User: The target is a DUF5678 domain-containing protein from Myxococcia: MSRAFGRGERVQWDVLRRHSDYQGLWVALNAVRYDSGIPLEGELVDVDEDLAVLCARIQSAEDTACAILFCEDKSSTARGAVRSG

The starting minibinder is: SRRILLIIMLSPGKVILVLGPEERLSEEVVERVKEALGDPNAEIIRIDLAEATEEELREAYELAKKTLAKRGEEPDFTLEDLLKMAERARAAQ

In silico complex, binder last:
């Protein structure tokens, strides 16, 4: 089964977490760019519905450090509640 | 306002930082991760961003830097990023 983005592709976190192909899945990203503590984009490393399986696969591949996030489409982002002028 | 759960694998199978609200990753899931990694020396460090002190965040950041330096790498995030994450988590309570 194929998904919208491939391994190695740089993707925007906001797009990835809202995409129907990724709902309810854990994604691993590397080379992540942060803005004031919010992950904005990164290079897609791997994806799995099971966090433990994902972590084991990353370890087995001897990948570099990566960030793992859970994809869910929320009406407000993590930044929305704390973005005051 | 949903707070982000961010998991950083600093050294595959060795050191994992879990940054976010403590209730969003159950101990059962943590144990499954440890079991799947198969490394008795693996260390999962959980930091509740809403309760963490600045000193604890600095220590986590220094651990990340030290761990990655062994591989010739640096964290993608800065200490300021961690401080902002914590500020945001506290405001969301």
């Amino acid at each position: 089964m194929s998904r919208a983005f491939g391994r190695g592709e740089r993707v925007q976190w906001d797009v990835l977490r809202r995409h129907s192909d990724y709902q309810g899945l854990w994604v691993a990203l590397n080379a992540v760019r942060y803005d004031s503590g919010i992950p904005l984009e990164g290079e897609l490393v791997d994806v799995d519905e099971d966090l433990a399986v994902l972590c084991a696969r990353i370890q087995s591949a001897e990948d570099t450090a990566c960030a793992i996030l859970f994809c869910e489409d929320k009406s407000s982002t993590a930044r929305g509640a704390v973005r005051s002028g | 306002s949903r707070r982000i759960l961010l998991i950083i694998m600093l050294s595959p199978g060795k050191v994992i930082l879990v940054l976010g609200p403590e209730e969003r990753l159950s101990e059962e899931v943590v144990e499954r991760v440890k079991e799947a990694l198969g490394d008795p020396n693996a260390e999962i460090i959980r930091i509740d961003l809403a309760e963490a002190t600045e000193e604890e965040l600095r220590e986590a950041y220094e651990l990340a830097k030290k761990t990655l330096a062994k591989r010739g790498e640096e964290p993608d995030f800065t200490l300021e990023d961690l401080l902002k994450m914590a500020e945001r988590a506290r405001a969301a309570q």

Where do they meet?

Advisor: The binder's first strand pairs with a target strand at Cys66 and Ile68. Its first helix covers the target's Leu51, Ala52 and Cys55, while a loop and its third helix lie against target residues around Tyr34. All structures and binding changes here come from a model's predictions of each variant's interface, not from measurements.

User: In the binder, strand residue Ile7 touches the target's Trp26, Leu51 and Ile68, and helix residue Ala36 touches Ala52. What does Ile7Arg + Ala36Ile do?

Advisor: It is predicted to diminish binding sharply. The binder shifts, and Arg7 keeps only a backbone bond, now to target Cys66, though Ile36 gains contacts. A charge probably suits that hydrophobic patch poorly.

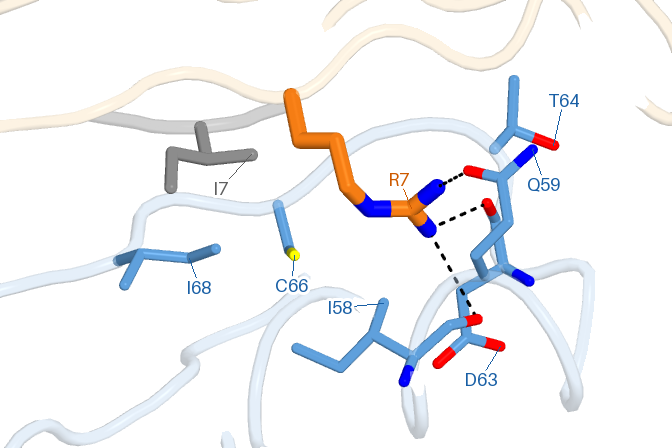
Ile7Arg near target Cys66 and Ile68, with the old binder overlaid on the new pose, the old side chain gray, the new orange and target residues blue. Only one of the repeated predictions is pictured each time, with dashes for its possible hydrogen bonds; a bond that most other predictions lack is treated as absent in the text.

User: Leu25Tyr + Lys84Thr? Loop residue Leu25 grazes target Trp26 and Leu51, and Lys84, in the third helix, meets Ser36.

Advisor: Predicted binding is essentially unchanged. The binder moves, Tyr25 makes no lasting contact and Thr84 still meets target Ser36, so lysine seems dispensable there.

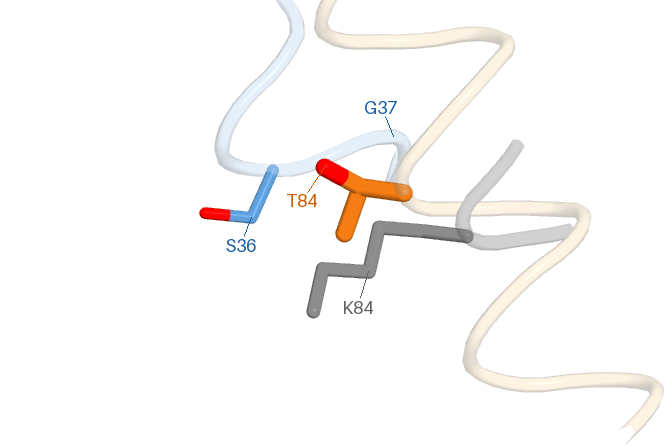
Lys84Thr beside target Ser36 and Gly37.

User: Met9Phe + Glu22Val? Strand residue Met9 lies against target Cys55, Ile58, Cys66 and Ile68; Glu22 is off the interface.

Advisor: No real change in affinity is expected. Phe9 covers much the same patch, plausibly because one large hydrophobic side chain can replace another.

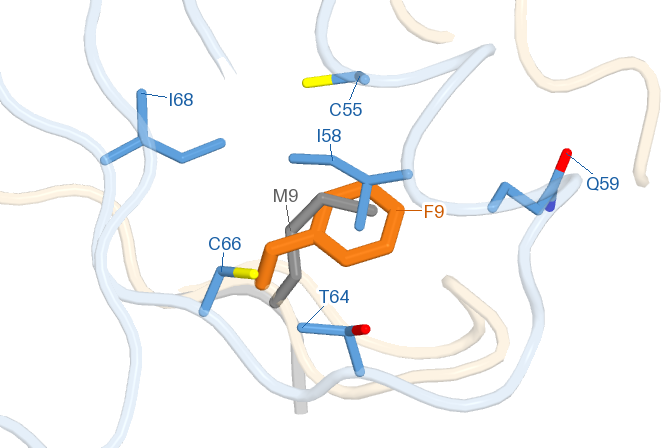
Met9Phe among target Cys55, Ile58, Gln59 and Cys66.

User: Leu68Gln + Asp81Asn? Leu68, in the second helix, brushes target Ala65. Asp81, in the third, touches Tyr34 and hydrogen-bonds to the Ser36 and Gly37 backbone.

Advisor: This mutant is predicted to improve binding and becomes the parent sequence. Gln68 loses contact and Asn81 keeps only target Tyr34, but the binder repositions to engage its second strand: Lys14 bonds to the target's Asp63 backbone, Ile16 meets Ile68, and Leu17 pairs with Cys66. That arrangement may explain the gain, though neither swap obviously causes it.

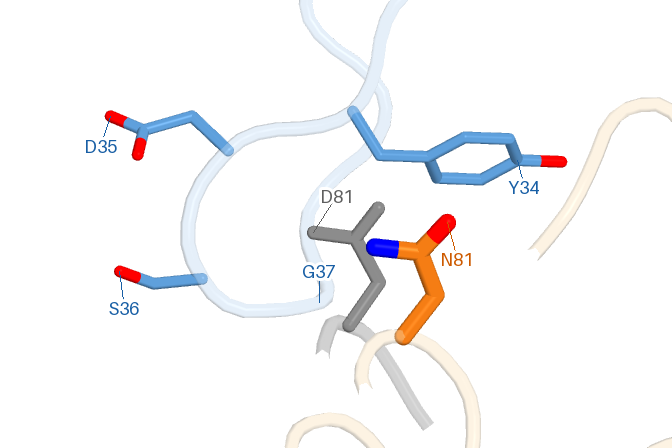
Asp81Asn near target Tyr34, Ser36 and Gly37.

User: Lys14Leu + Asn81His? Lys14 hydrogen-bonds to the backbone of target Ile58, Ala61 and Asp63, and Asn81 touches Tyr34.

Advisor: The predicted effect is strongly negative. His81 retains target Tyr34, but Leu14 detaches and the first strand returns in place of the second. Leucine's side chain cannot donate hydrogen bonds, which probably removes an anchor.

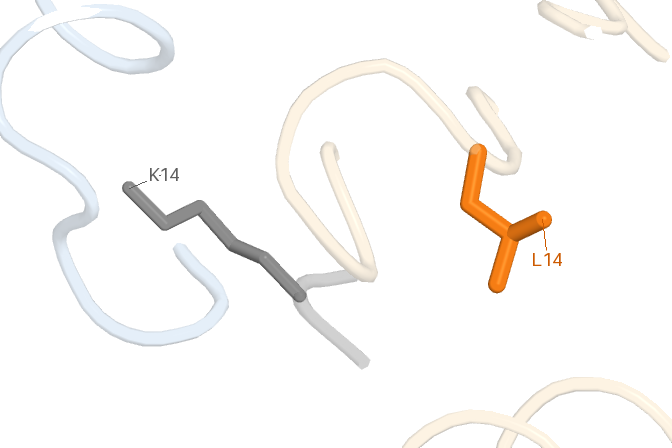
Lys14Leu, with the old binder overlaid on the new pose.

User: Val18Leu + Leu25Trp + Asp39Thr + Gln93Ser? Strand residue Val18 contacts target Trp26, Leu51 and Ile68. Leu25 touches Trp26, Asp39 skims Gln59, and Gln93 touches nothing.

Advisor: Affinity is expected to fall steeply. Leu18 keeps the same partners, Trp25 moves to target Leu51, and Thr39 and Ser93 make no contact. Crowding is possible, but the contacts give no clear explanation.

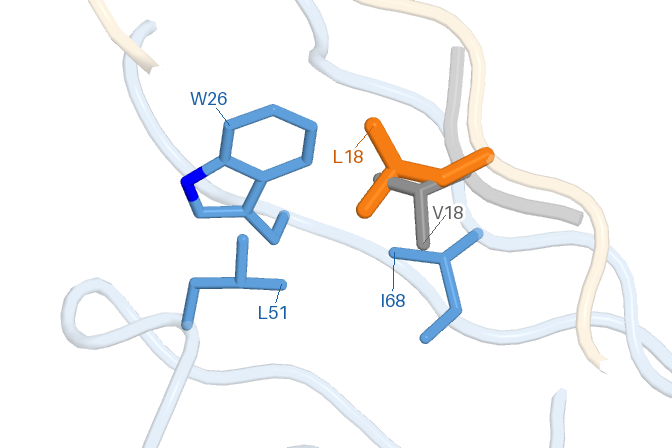
Val18Leu against target Trp26, Leu51 and Ile68.

User: Met9Gln + Ala36Thr + Gln68Leu + Asn81Asp? Met9 and Gln68 are now off the interface, while Ala36 touches target Ala52 and Asn81 touches Tyr34.

Advisor: These are predicted to strengthen binding, giving a new parent sequence. Thr36 keeps target Ala52, restored Leu68 meets Thr64 and Ala65, and restored Asp81 bonds to the Gly37 backbone. The second strand stays engaged, adding a backbone bond from Val15 to target Thr64. Gln9 makes no contact, but its polarity may discourage the first strand from reclaiming the hydrophobic patch.

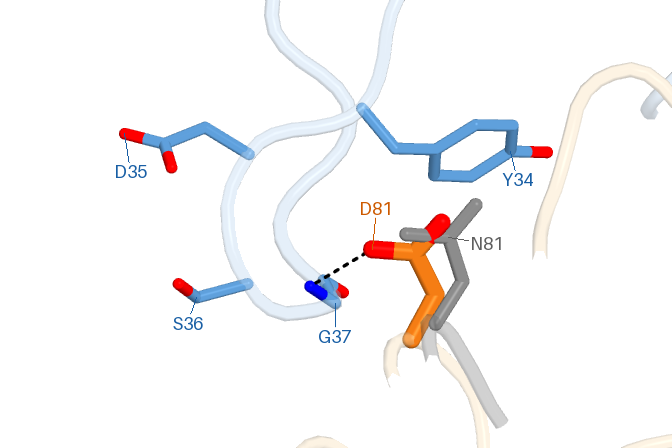
Asn81Asp near target Tyr34 and Gly37.

User: Leu37Gly + Asp39Lys + Asp81Leu + Arg88Lys? In the first helix, Leu37 contacts target Cys55 and Gln59, which Asp39 also skims. In the third, Asp81 and Arg88 bond to the backbone of Gly37 and Ser36, respectively.

Advisor: They are predicted to impair binding severely, and no reliable arrangement emerges. Glycine removes a hydrophobic side chain and leucine a hydrogen-bonding one, so two regions may suffer together.

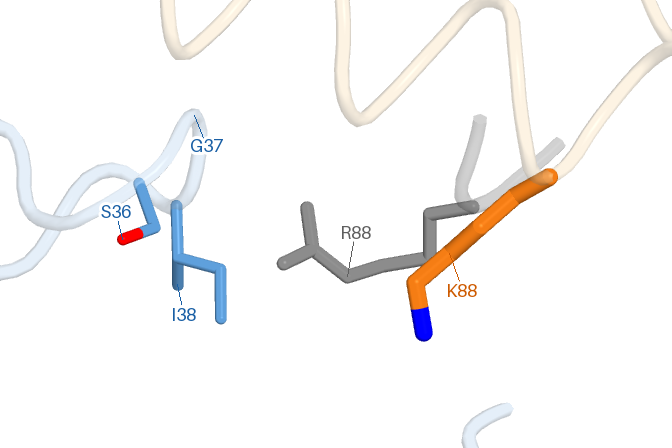
Arg88Lys near target Ser36 and Ile38, with the mutant overlaid on the parent's pose.

User: Ile16Met + Leu68Ser? Ile16 rests against target Cys55, Ile58 and Ile68, and Leu68 against Thr64 and Ala65.

Advisor: A large loss of affinity is expected. Both new residues lose contact as the binder shifts. Branched isoleucine may hold the strand better than flexible methionine, though serine could also contribute.

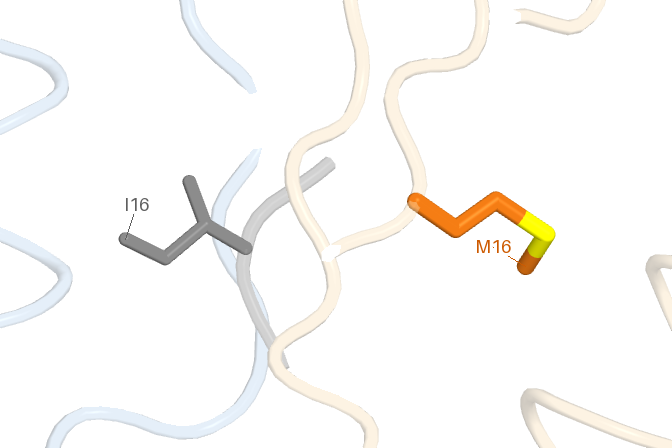
Ile16Met, with the old binder overlaid on the new pose.

User: Leu10Gln + Arg24Lys + Val33Arg + Asp76Asn? Leu10 touches target Gln59, Arg24 lies against Trp26 and Phe70, and helix residue Val33 covers Leu51, Ala52 and Cys55. Loop residue Asp76 touches Ala31 and Tyr34 and bonds to the Val32 backbone.

Advisor: This is predicted to weaken binding greatly. The binder docks differently, with Gln10 and Arg33 detached, Lys24 grazing target Ala65 and Asn76 at Phe70. Putting arginine on a hydrophobic helix face is one likely cause.

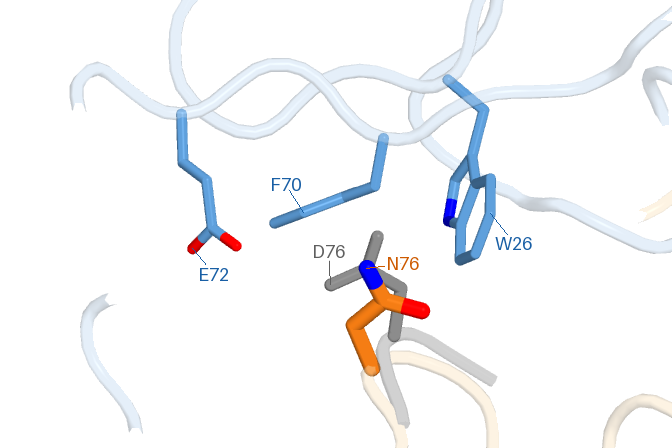
Asp76Asn near target Trp26, Phe70 and Glu72, with the old binder overlaid on the new pose.

User: Leu17Gln + Arg71Lys? Leu17 pairs with target Cys66 and Ile68 and touches Ala67; helix residue Arg71 touches Thr64.

Advisor: The predicted effect is neutral. Lys71 only brushes target Thr64, while Gln17 preserves both backbone pairings and hydrogen-bonds to Tyr34. Position 17 seems to contribute mainly through its backbone.

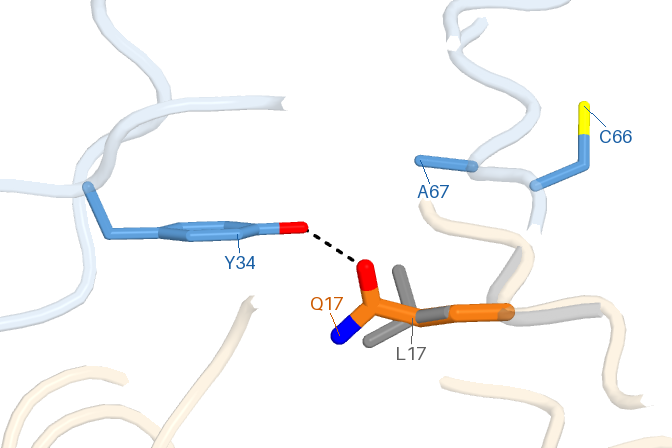
Leu17Gln near target Tyr34, Cys66 and Ala67.

User: Gly20Trp + Arg88Val? Strand residue Gly20 lightly touches target Trp26 and Phe70; Arg88 bonds to the Ser36 backbone and touches Ile38.

Advisor: The pair is predicted to diminish binding heavily. Trp20 reaches target Pro39, but neighboring Leu19 loses its backbone bond to Phe70, and Val88 cannot replace arginine's hydrogen bond. Tryptophan's bulk may pry the strands apart.

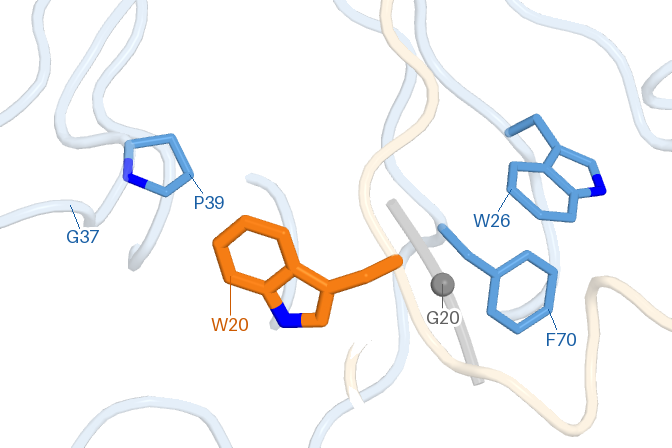
Gly20Trp near target Trp26, Pro39 and Phe70.

User: Val15Ala + Leu19Tyr + Arg24Glu + Asp76Leu? Val15 pairs with target Thr64 and Cys66; Leu19 pairs with Ile68 and Phe70 and touches Leu69. Arg24 contacts Trp26 and Phe70, and Asp76 bonds to Val32.

Advisor: The predicted effect is negative and large. The binder shifts, and although Glu24 keeps its partners, Ala15 detaches, Tyr19 loses the bond to target Phe70 and Leu76 the bond to Val32. The strand pairing appears to fray at both ends.

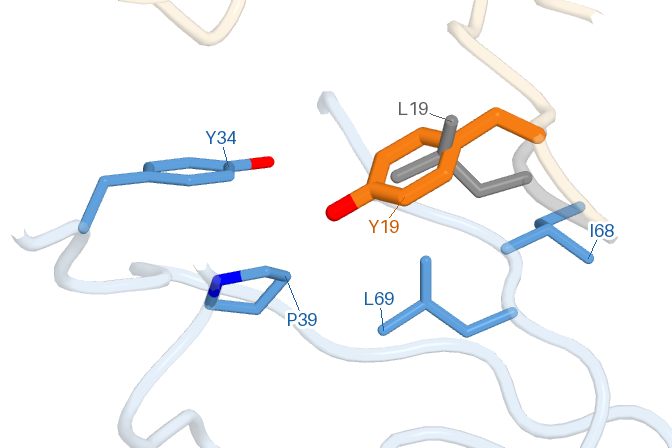
Leu19Tyr near target Tyr34, Ile68 and Leu69.

User: Leu10Ser + Phe77Trp? Leu10 touches target Gln59, and loop residue Phe77 touches Tyr34.

Advisor: Affinity is expected to hold steady. Ser10 only grazes target Gln59 and Trp77 stays against Tyr34, suggesting that either aromatic ring serves.

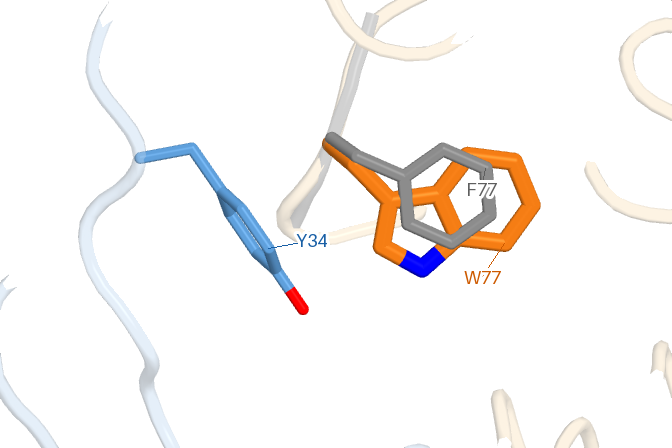
Phe77Trp against target Tyr34.

User: Arg3Tyr + Leu17Ile + Asp76Pro + Asp81Glu? Arg3, on the first strand, forms a salt bridge with target Glu72. Leu17 pairs with Cys66 and Ile68, and Asp76 and Asp81 bond to Val32 and Gly37, respectively.

Advisor: This mutant is predicted to impair binding. Ile17 preserves the pairing, but Tyr3 trades the salt bridge for a hydrogen bond, and Pro76 and Glu81 lose their bonds to the target backbone. Those polar losses probably add up.

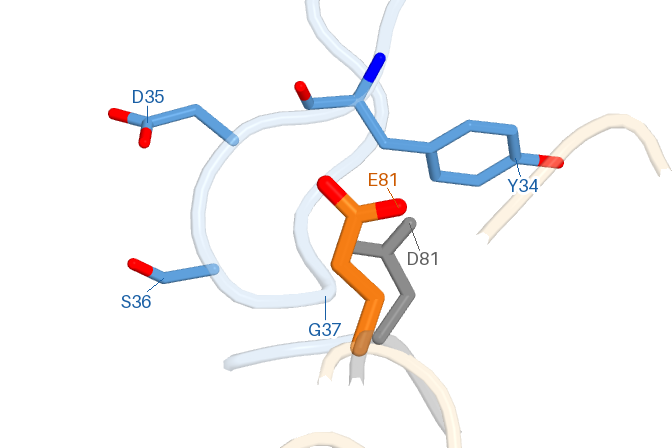
Asp81Glu near target Tyr34, Ser36 and Gly37.

User: Arg3Asn + Leu10Ser + Leu25Trp + Arg71Ala? The old residues meet target Glu72, Gln59, Trp26 and Thr64, respectively.

Advisor: They are expected to reduce affinity substantially. Ser10 hydrogen-bonds to target Gln59, Trp25 adds Leu51 and Ala71 keeps Thr64, but Asn3 loses the salt bridge. Since Ser10 is tolerated alongside Trp77, the missing charge or Trp25's bulk seems a likelier cause.

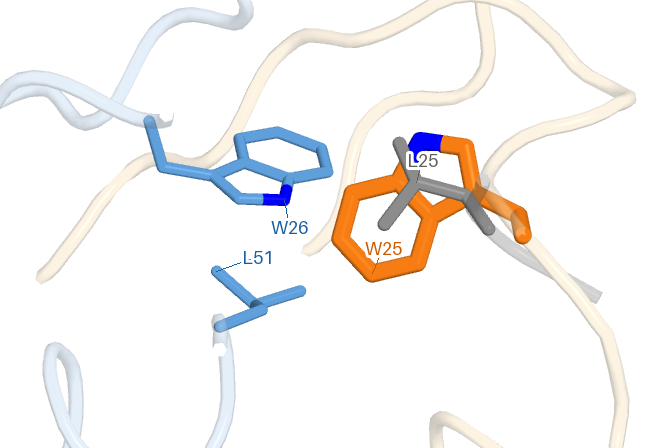
Leu25Trp beside target Trp26 and Leu51.

User: Val18Ile + Leu19Glu + Arg71Ser + Asp81Glu? Val18 contacts target Trp26, Leu51 and Ile68, and Leu19 pairs with the strand beside Leu69. Arg71 touches Thr64, and Asp81 bonds to Gly37.

Advisor: Predicted binding weakens drastically, and the binder cannot be placed with confidence. A charge beside target Leu69 may be costly, but the swaps cannot be separated.

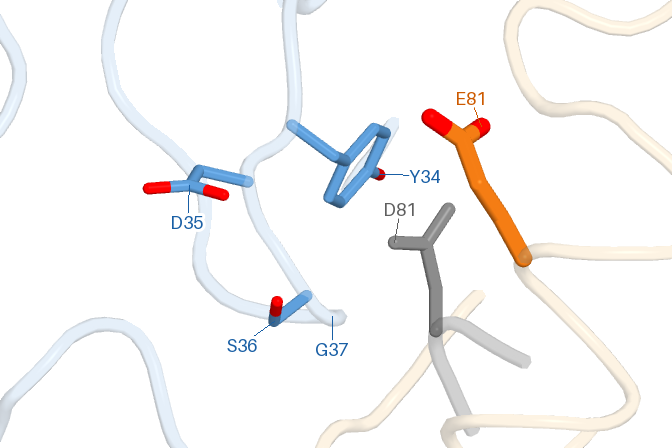
Asp81Glu near target Tyr34 and Gly37.

User: Which design comes out best, and what does this target want?

Advisor: The best carries just Met9Gln + Ala36Thr relative to the start: SRRILLIIQLSPGKVILVLGPEERLSEEVVERVKETLGDPNAEIIRIDLAEATEEELREAYELAKKTLAKRGEEPDFTLEDLLKMAERARAAQ

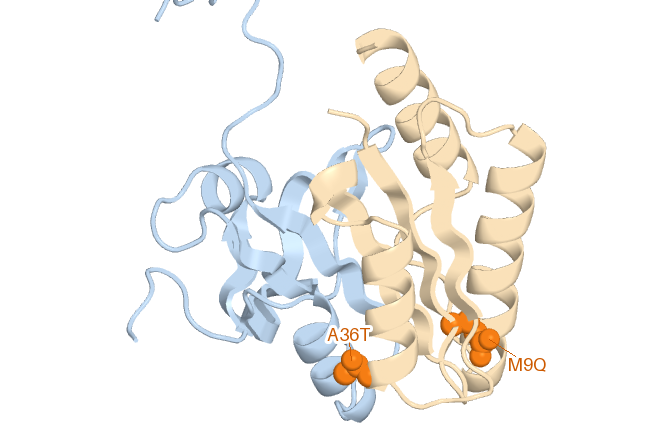
The final complex, with the target pale blue, the binder pale orange and side chains differing from the start as orange spheres.

Together those swaps are predicted to boost binding greatly, with a confidently modelled interface.

The predictions favor a binder strand, here residues 15 to 19, pairing with the target from Thr64 to Phe70. Lys14 anchors one end through hydrogen bonds. Compact hydrophobic side chains at Ile16, Val18, Val33 and Leu37 cover the target's patch of Trp26, Leu51, Cys55, Ile58 and Ile68, while binder Leu19 meets target Leu69.

Around that core, they favor an aromatic residue at binder position 77, binder Asp76, Asp81 and Arg88 bonding to the target backbone near Tyr34, and binder Arg3 opposite target Glu72. Binder positions 10 and 17 can accept polar side chains.

Most swaps come in groups, so individual blame is uncertain. Still, the predictions argue against charges on the hydrophobic patch, tryptophan at binder positions 20 or 25, and removing the side chains that hydrogen-bond to the target's backbone.